Biochemist: The target is a tetratricopeptide repeat protein from Bacteroidota: MEKLDTIKELISRGETELAIKELDLFLQTSTEHLDQAYYLCGNAWRKQANWQQALNNYQRAMDINPESPAKNAYAMVMDILNFYNKDMYNQ

The starting minibinder is: SNNLDKLVKAAKKGEKEAKKGIQAVADEFNDEYRDNLAEFLLFVVLVFLKKGKVTKKDAKAMKRIAKKVFSGDMLKIANELVDQLS

In silico complex, binder last:
């Protein structure tokens, strides 16, 4: 199993702190699949509700690969945050 | 799907049960966008749990979000969850 597939499973199970540590090591030691690694970082931070870090990592993924699923994830997070700002925060 | 029906029932019980149902629905898809679907479904459930229902206004906004991000069966599932919790 590829290392990124293992990390994806960690995120799916809610082990987001471990996943972020493993992704940081991957980003320091790999020259390939960096867009996928940044996308997974974004997903892990999103699951922790750290919206700023999620968006930052999605942007890094898109900078490398404009066709990354991070493009759709970024847009979705922005729309969800706008929804919260209009509906829940201002009421 | 049958997993969507289970998710609707689980959402009425609480966040922990809903998260299990969300994962079951997302696991029906074997592609890189399934995690985006899981996050959207969680968003809908959390609004439902906080407010007691998804209002008509909320549903319209949620479906606009889903239409920008999803297509095909993922979009159908996203819209159906919104409808079932409205």
């Amino acid at each position: 199993m590829e290392k990124l597939d293992t990390i994806k499973e960690l995120i799916s199970r809610g082990e987001t702190e471990l996943a972020i540590k493993e992704l940081d090591l991957f980003l320091q030691t790999s020259t390939e699949h960096l867009d996928q690694a940044y996308y997974l970082c974004g997903n892990a931070w999103r699951k922790q509700a750290n919206w700023q870090q999620a968006l930052n990592n999605y942007q890094r993924a898109m900078d490398i690969n404009p066709e990354s699923p991070a493009k759709n994830a970024y847009a979705m997070v922005m729309d969800i945050l706008n929804f919260y700002n209009k509906d829940m925060y201002n009421q | 799907s049958n997993n969507l029906d289970k998710l609707v029932k689980a959402a009425k019980k609480g966040e922990k049960e809903a998260k299990k149902g969300i994962q079951a629905v997302a696991d029906e898809f074997n592609d890189e966008y399934r995690d985006n679907l899981a996050e959207f479904l969680l968003f809908v459930v959390l609004v439902f749990l906080k407010k007691g229902k998804v209002t008509k206004k909320d549903a319209k906004a949620m479906k606009r979000i889903a239409k920008k991000v999803f297509s095909g069966d993922m979009l159908k599932i996203a819209n159906e969850l919104v409808d079932q919790l409205s």

Structural biologist: All structures and outcomes here come from comparing computed predictions, not from measurements.

Biochemist: Should the binder carrying Q23→S and F43→L be considered a gain-of-binding variant?

Structural biologist: No, it is predicted to lose a great deal of binding. In the starting binder, Q23 hydrogen-bonds to target S12, while F43, on helix 3, nestles against target I80, F83 and Y84. The variant cannot be placed reliably. Leucine may fill that hydrophobic patch less well, but either mutation could be responsible.

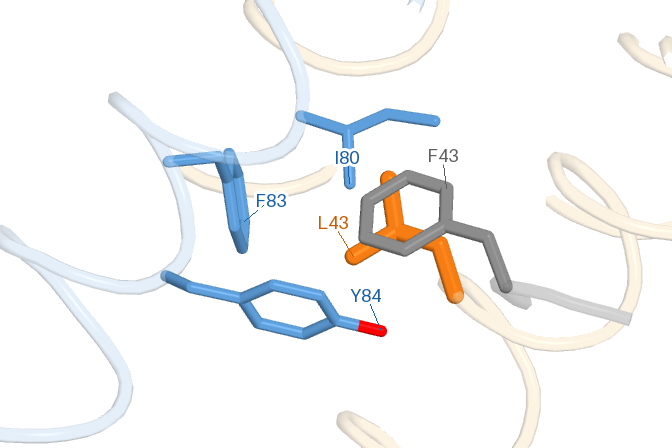
Binder F43→L is shown with the old side chain in gray, the new one in orange, and target I80, F83 and Y84 in blue. Each close-up shows one of several predicted models, with close polar atoms joined by dashes; the text counts only contacts that most of the models share.

Biochemist: What do E39→D and F43→M do to the strength of the complex?

Structural biologist: They weaken it greatly in the prediction, leaving no trustworthy binding arrangement. Binder E39 normally forms a salt bridge with target R46 and leans on M76. Aspartate keeps the charge with less reach, and methionine replaces a flat ring with a flexible chain, so both could loosen helix 3's fit.

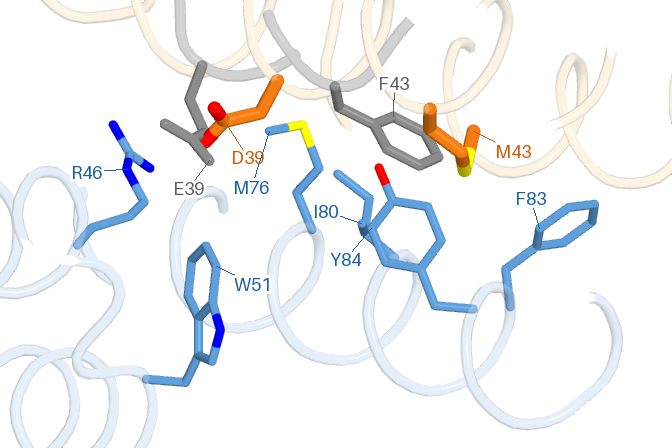
Binder F43→M and E39→D appear with target R46, M76, I80, F83 and Y84.

Biochemist: What is the expected binding outcome of V47→K with D58→Y?

Structural biologist: Probably diminished binding. Both original residues touch target F83, and binder D58, on helix 4, sits near the like-charged target D87. The replacements still touch F83, while lysine adds a salt bridge and tyrosine a hydrogen bond to D87. That looks helpful, so the contacts don't explain the decline.

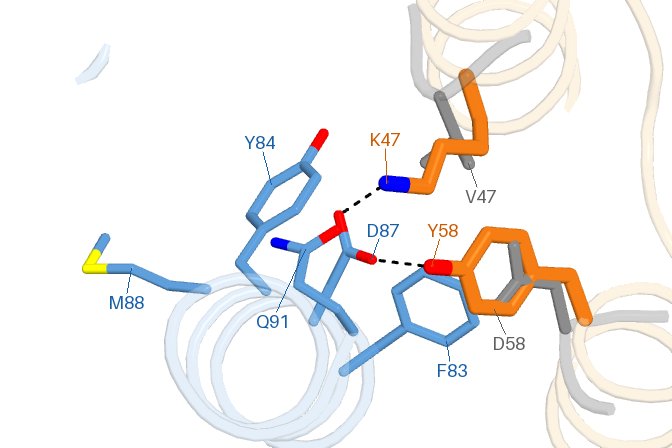
Binder D58→Y and V47→K are drawn with target F83, Y84 and D87.

Biochemist: What's the binding verdict on V47→K with I65→R?

Structural biologist: Unfavorable: much weaker predicted binding, with no dependable pose. Binder V47 originally rests on target F83, and binder I65, on helix 4, against target D79. Arginine might seem a natural partner for that aspartate, but two long, charged side chains may fit poorly where compact hydrophobic ones sat.

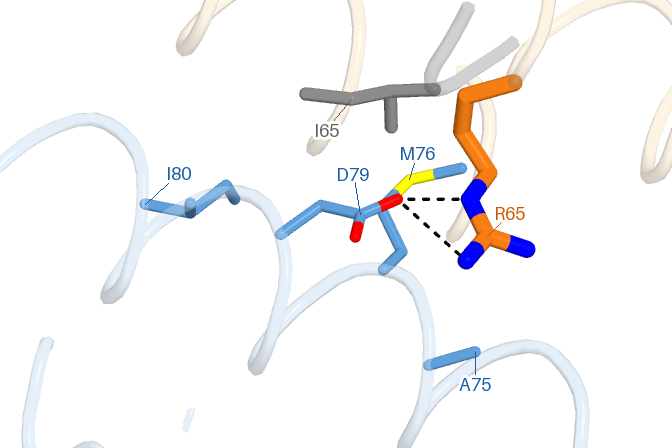
Binder I65→R is shown with target M76, D79 and I80.

Biochemist: Do F43→T and D58→I disrupt the binder's association with the target?

Structural biologist: Yes, modelled association is severely disrupted, and the binder's position becomes uncertain. Isoleucine removes a negative charge near target D87, but small, polar threonine probably cannot cover target I80, F83 and Y84 as phenylalanine does. This round doesn't separate the two effects.

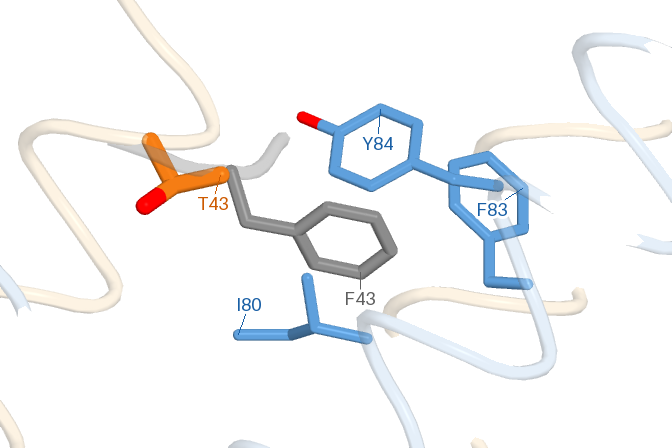
Binder F43→T appears with target I80, F83 and Y84.

Biochemist: Does pairing E32→I with I65→R give a gain in binding?

Structural biologist: No, a large loss is predicted, without a credible pose. Binder E32, in a loop, originally touches target P69 and makes a backbone hydrogen bond to Y39. Both variants with arginine replacing binder I65 beside target D79 fare badly, which casts suspicion on that mutation without isolating it.

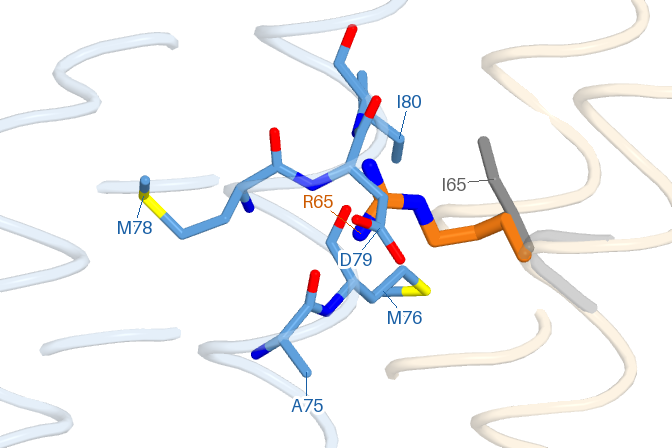
Binder I65→R is overlaid on the earlier design's pose, with target M76, D79 and I80.

Biochemist: How do D35→Y and M62→W affect the strength of the complex?

Structural biologist: They sharply weaken the modelled complex, so the starting design remains the running best. Binder D35 makes a backbone hydrogen bond to target R46, and binder M62 lies against target F83. Bulky aromatics might crowd either site, though the variant's placement is too uncertain to tell.

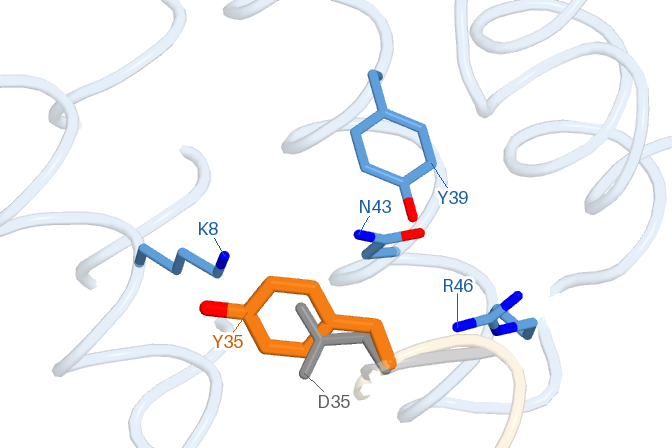
Binder D35→Y is superimposed on the earlier design's pose, with target K8, Y39, N43 and R46.

Biochemist: What outcome should we expect from R34→D with D35→E?

Structural biologist: Probably improved binding, and this becomes the running best. Binder loop residue R34 puts a positive charge near target K8; aspartate turns that into a salt bridge. Binder E35 keeps the backbone hydrogen bond to target R46 and, being longer, reaches K47 for another salt bridge. Binder E39 also gains contact with target W51. Better charge matching is the likely reason, though the credit belongs to the pair.

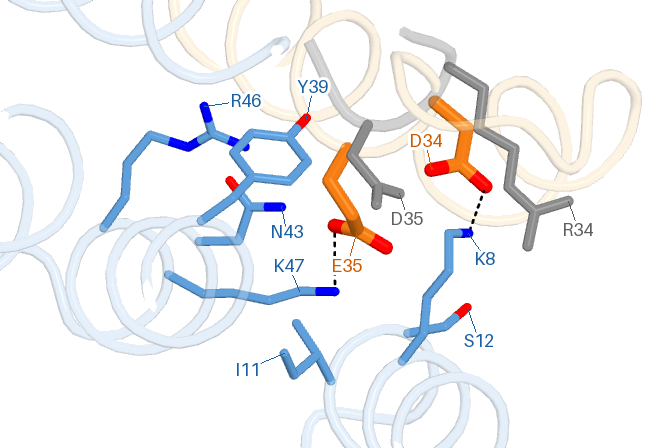
Binder D35→E and R34→D are drawn with target K8, R46 and K47.

Biochemist: On that background, what's the verdict on K9→A with N36→D?

Structural biologist: Favorable: stronger predicted binding, so both mutations join the running best. Binder position 9, on helix 1, has no lasting target contact before or after. Binder N36 hydrogen-bonds to target R46 and touches A73 and M76; aspartate trades those contacts for a salt bridge with R46. Another acid plausibly suits this basic patch, although an indirect contribution from the alanine remains possible.

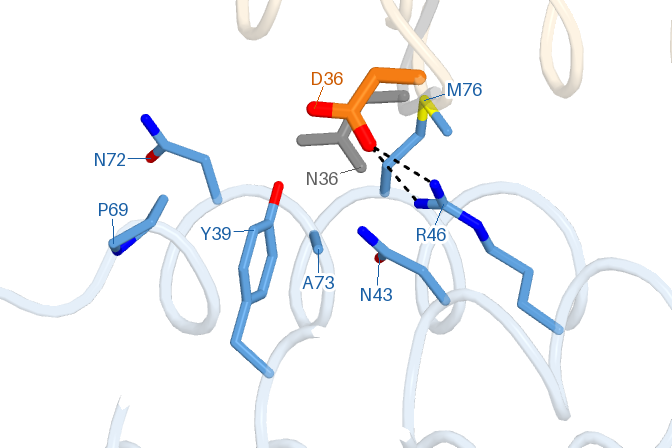
Binder N36→D is shown with target Y39, R46, A73 and M76.

Biochemist: Do Y33→F and I65→T disrupt association?

Structural biologist: Yes, predicted association is weaker. Binder Y33 has no consistent partner in the running best, whereas phenylalanine touches target P69. Threonine keeps isoleucine's contact with target D79, hydrogen-bonds to it and touches M76. Binder D31 and D36 also gain hydrogen bonds, to target K8 and Y39 respectively. These added contacts leave the loss unexplained.

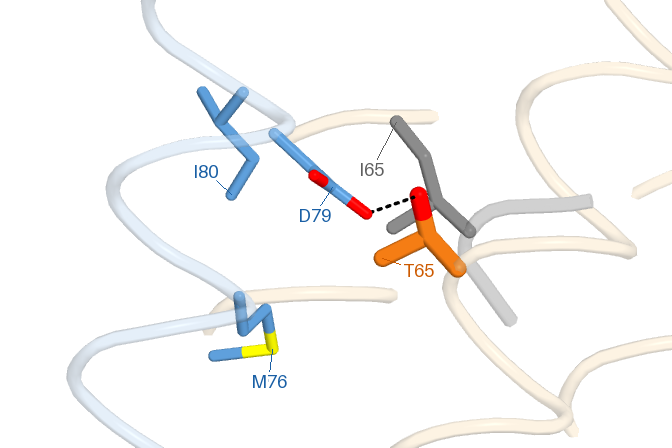
Binder I65→T appears with target M76, D79 and I80.

Biochemist: Should E35→I with F43→L count as a gain-of-binding variant?

Structural biologist: No, computed binding falls steeply, and no convincing pose emerges. Isoleucine cannot make binder E35's salt bridge with target K47, and leucine again removes the ring facing target I80, F83 and Y84. Two separate anchors may be suffering at once.

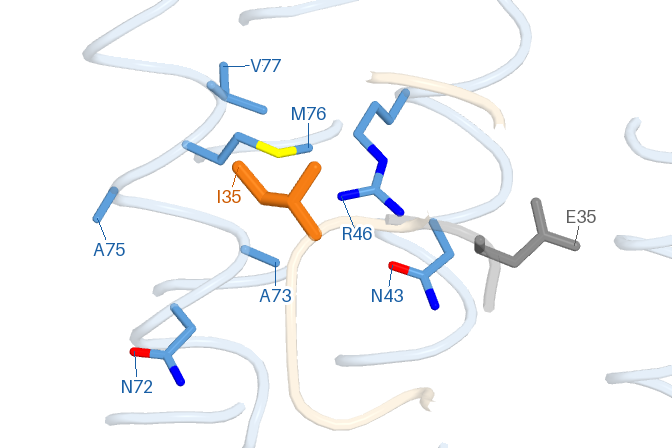
Binder E35→I is laid onto the earlier design's pose, with target N43, R46, A73 and M76.

Biochemist: What do V44→I and K68→R do to the complex's strength?

Structural biologist: Nothing notable is predicted, and neither is carried forward. Binder position 44 makes no persistent target contact with either side chain. On helix 4, arginine preserves lysine's salt bridge with target D79, suggesting that either positive residue serves. Binder F40 picks up contact with target M76, without evident benefit.

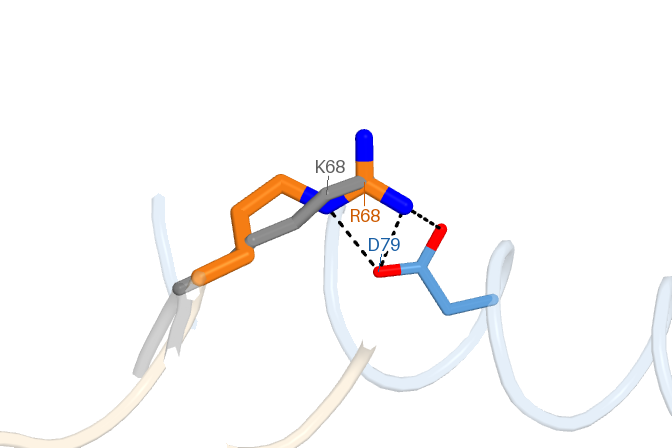
Binder K68→R is drawn with target D79.

Biochemist: What is the expected outcome of E35→Y with F43→M?

Structural biologist: Probably greatly diminished binding, with no reliable docking arrangement. Tyrosine lacks the charge that pairs with target K47, and methionine lacks the ring that meets target I80, F83 and Y84. Every replacement of binder F43 so far accompanies a large loss, though always alongside another mutation.

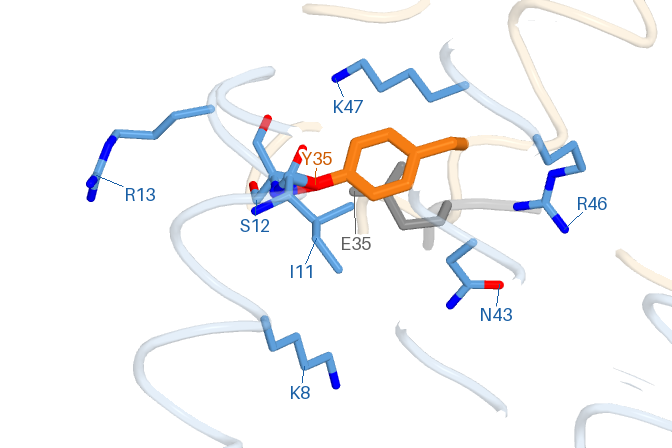
Binder E35→Y is shown with target K8, I11, N43, R46 and K47.

Biochemist: What's the binding verdict on E35→K with K57→Y?

Structural biologist: Unfavorable: far weaker computed binding. Binder K35 loses the salt bridge with target K47 and only grazes R46. Binder K57, on helix 4, just brushes target N90, and tyrosine there finds no regular partner. Placing a positive charge beside a basic patch seems the likelier cause.

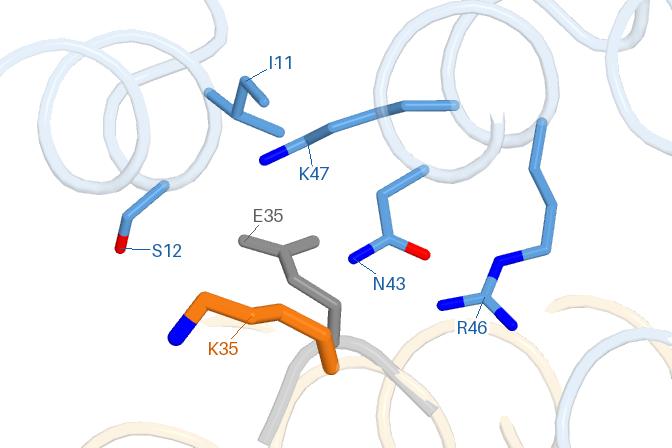
Binder E35→K appears with target N43, R46 and K47.

Biochemist: Do E35→D and D36→N disrupt the binder's association?

Structural biologist: Yes, severely, according to the prediction. Both positions revert to their starting residues, and the salt bridges with target K47 and R46 disappear. Binder D35 makes a backbone hydrogen bond to target R46, while binder N36 hydrogen-bonds to that arginine and touches target M76. Since position 35 stays acidic yet loses its bridge, reach appears to matter as well as charge.

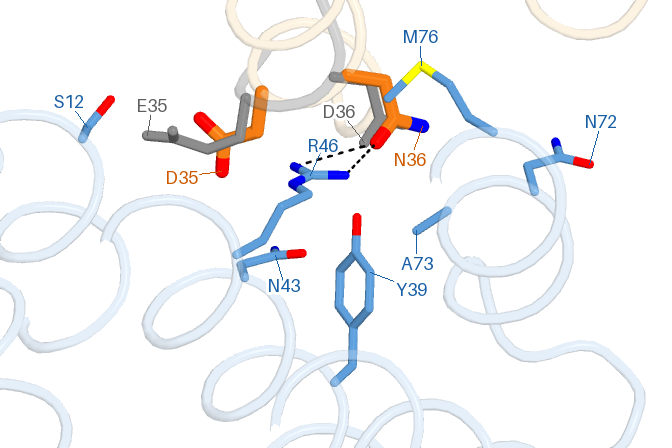
Binder D36→N and E35→D are drawn with target Y39, N43, R46 and M76.

Biochemist: Is D36→I with V69→L a gain-of-binding variant?

Structural biologist: No, it is expected to lose binding. Isoleucine exchanges the salt bridge with target R46 for contact with P69, N72, A73 and M76. Leucine keeps valine's contact with target M76 and adds packing and a backbone hydrogen bond with N72. Binder E32 and Y33 now touch target P69, and binder D34 regains a bridge to target K8 that is absent in the running best, but binder E39 loses target W51. The additions apparently don't repay what is lost around target R46.

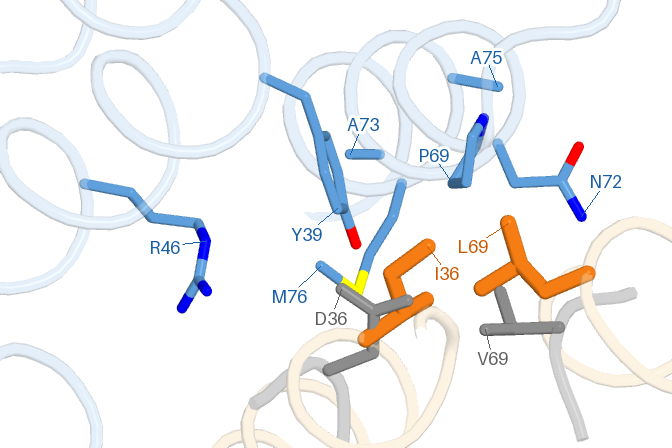
Binder D36→I and V69→L are shown with target R46, P69, N72, A73 and M76.

Biochemist: What do E35→Y and K51→L do to the strength of the complex?

Structural biologist: They are predicted to weaken it. Tyrosine lies against target I11 and N43 and makes backbone-mediated hydrogen bonds with K8 and R46, but gives up the K47 salt bridge. Leucine loses binder K51's bridge to target D87 without finding a stable contact, and binder V47 leaves target F83. Losing charge pairs at both ends of helix 3 probably outweighs the new contacts.

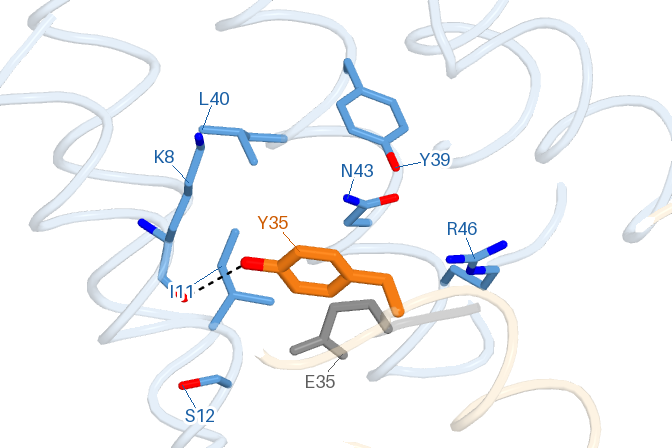
Binder E35→Y appears with target K8, I11, N43 and R46.

Biochemist: Which design comes out best overall?

Structural biologist: The one carrying K9→A, R34→D, D35→E and N36→D, with a confidently modelled interface and far better predicted binding than the start: SNNLDKLVAAAKKGEKEAKKGIQAVADEFNDEYDEDLAEFLLFVVLVFLKKGKVTKKDAKAMKRIAKKVFSGDMLKIANELVDQLS

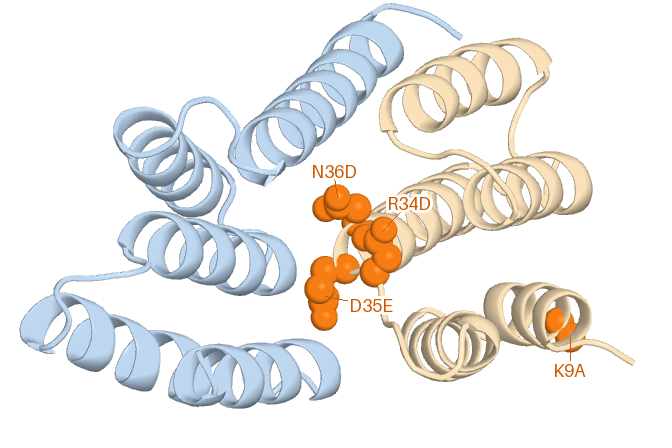
The whole final complex shows the target in pale blue and the binder in pale orange, with side chains that differ from the start as orange spheres.

Biochemist: What does this target want from a binder?

Structural biologist: The predictions favor a hydrophobic center flanked by matched charges. In the center, they prefer phenylalanine at binder position 43, covering target I80, F83 and Y84. The binder's nonpolar V47, A61 and M62 surround target F83, while its I65 and V69 meet target D79 and M76 respectively.

At the basic patch they favor acids: binder E35 reaching target K47, binder D36 pairing with target R46, and binder E39 resting against target R46, W51 and M76. Aspartate at binder position 34 may help too, although its salt bridge doesn't persist in the final design. The target's acids call for positive partners: binder K51 for target D87, and lysine or arginine at binder position 68 for target D79.

Because the mutations come in pairs, these individual preferences are inferences. Still, the predictions argue against replacing binder F43, shortening, neutralizing or reversing the charge of E35, neutralizing D36, or putting polar residues at positions 47 and 65. They also disfavor giving up a salt bridge at the basic patch for extra packing.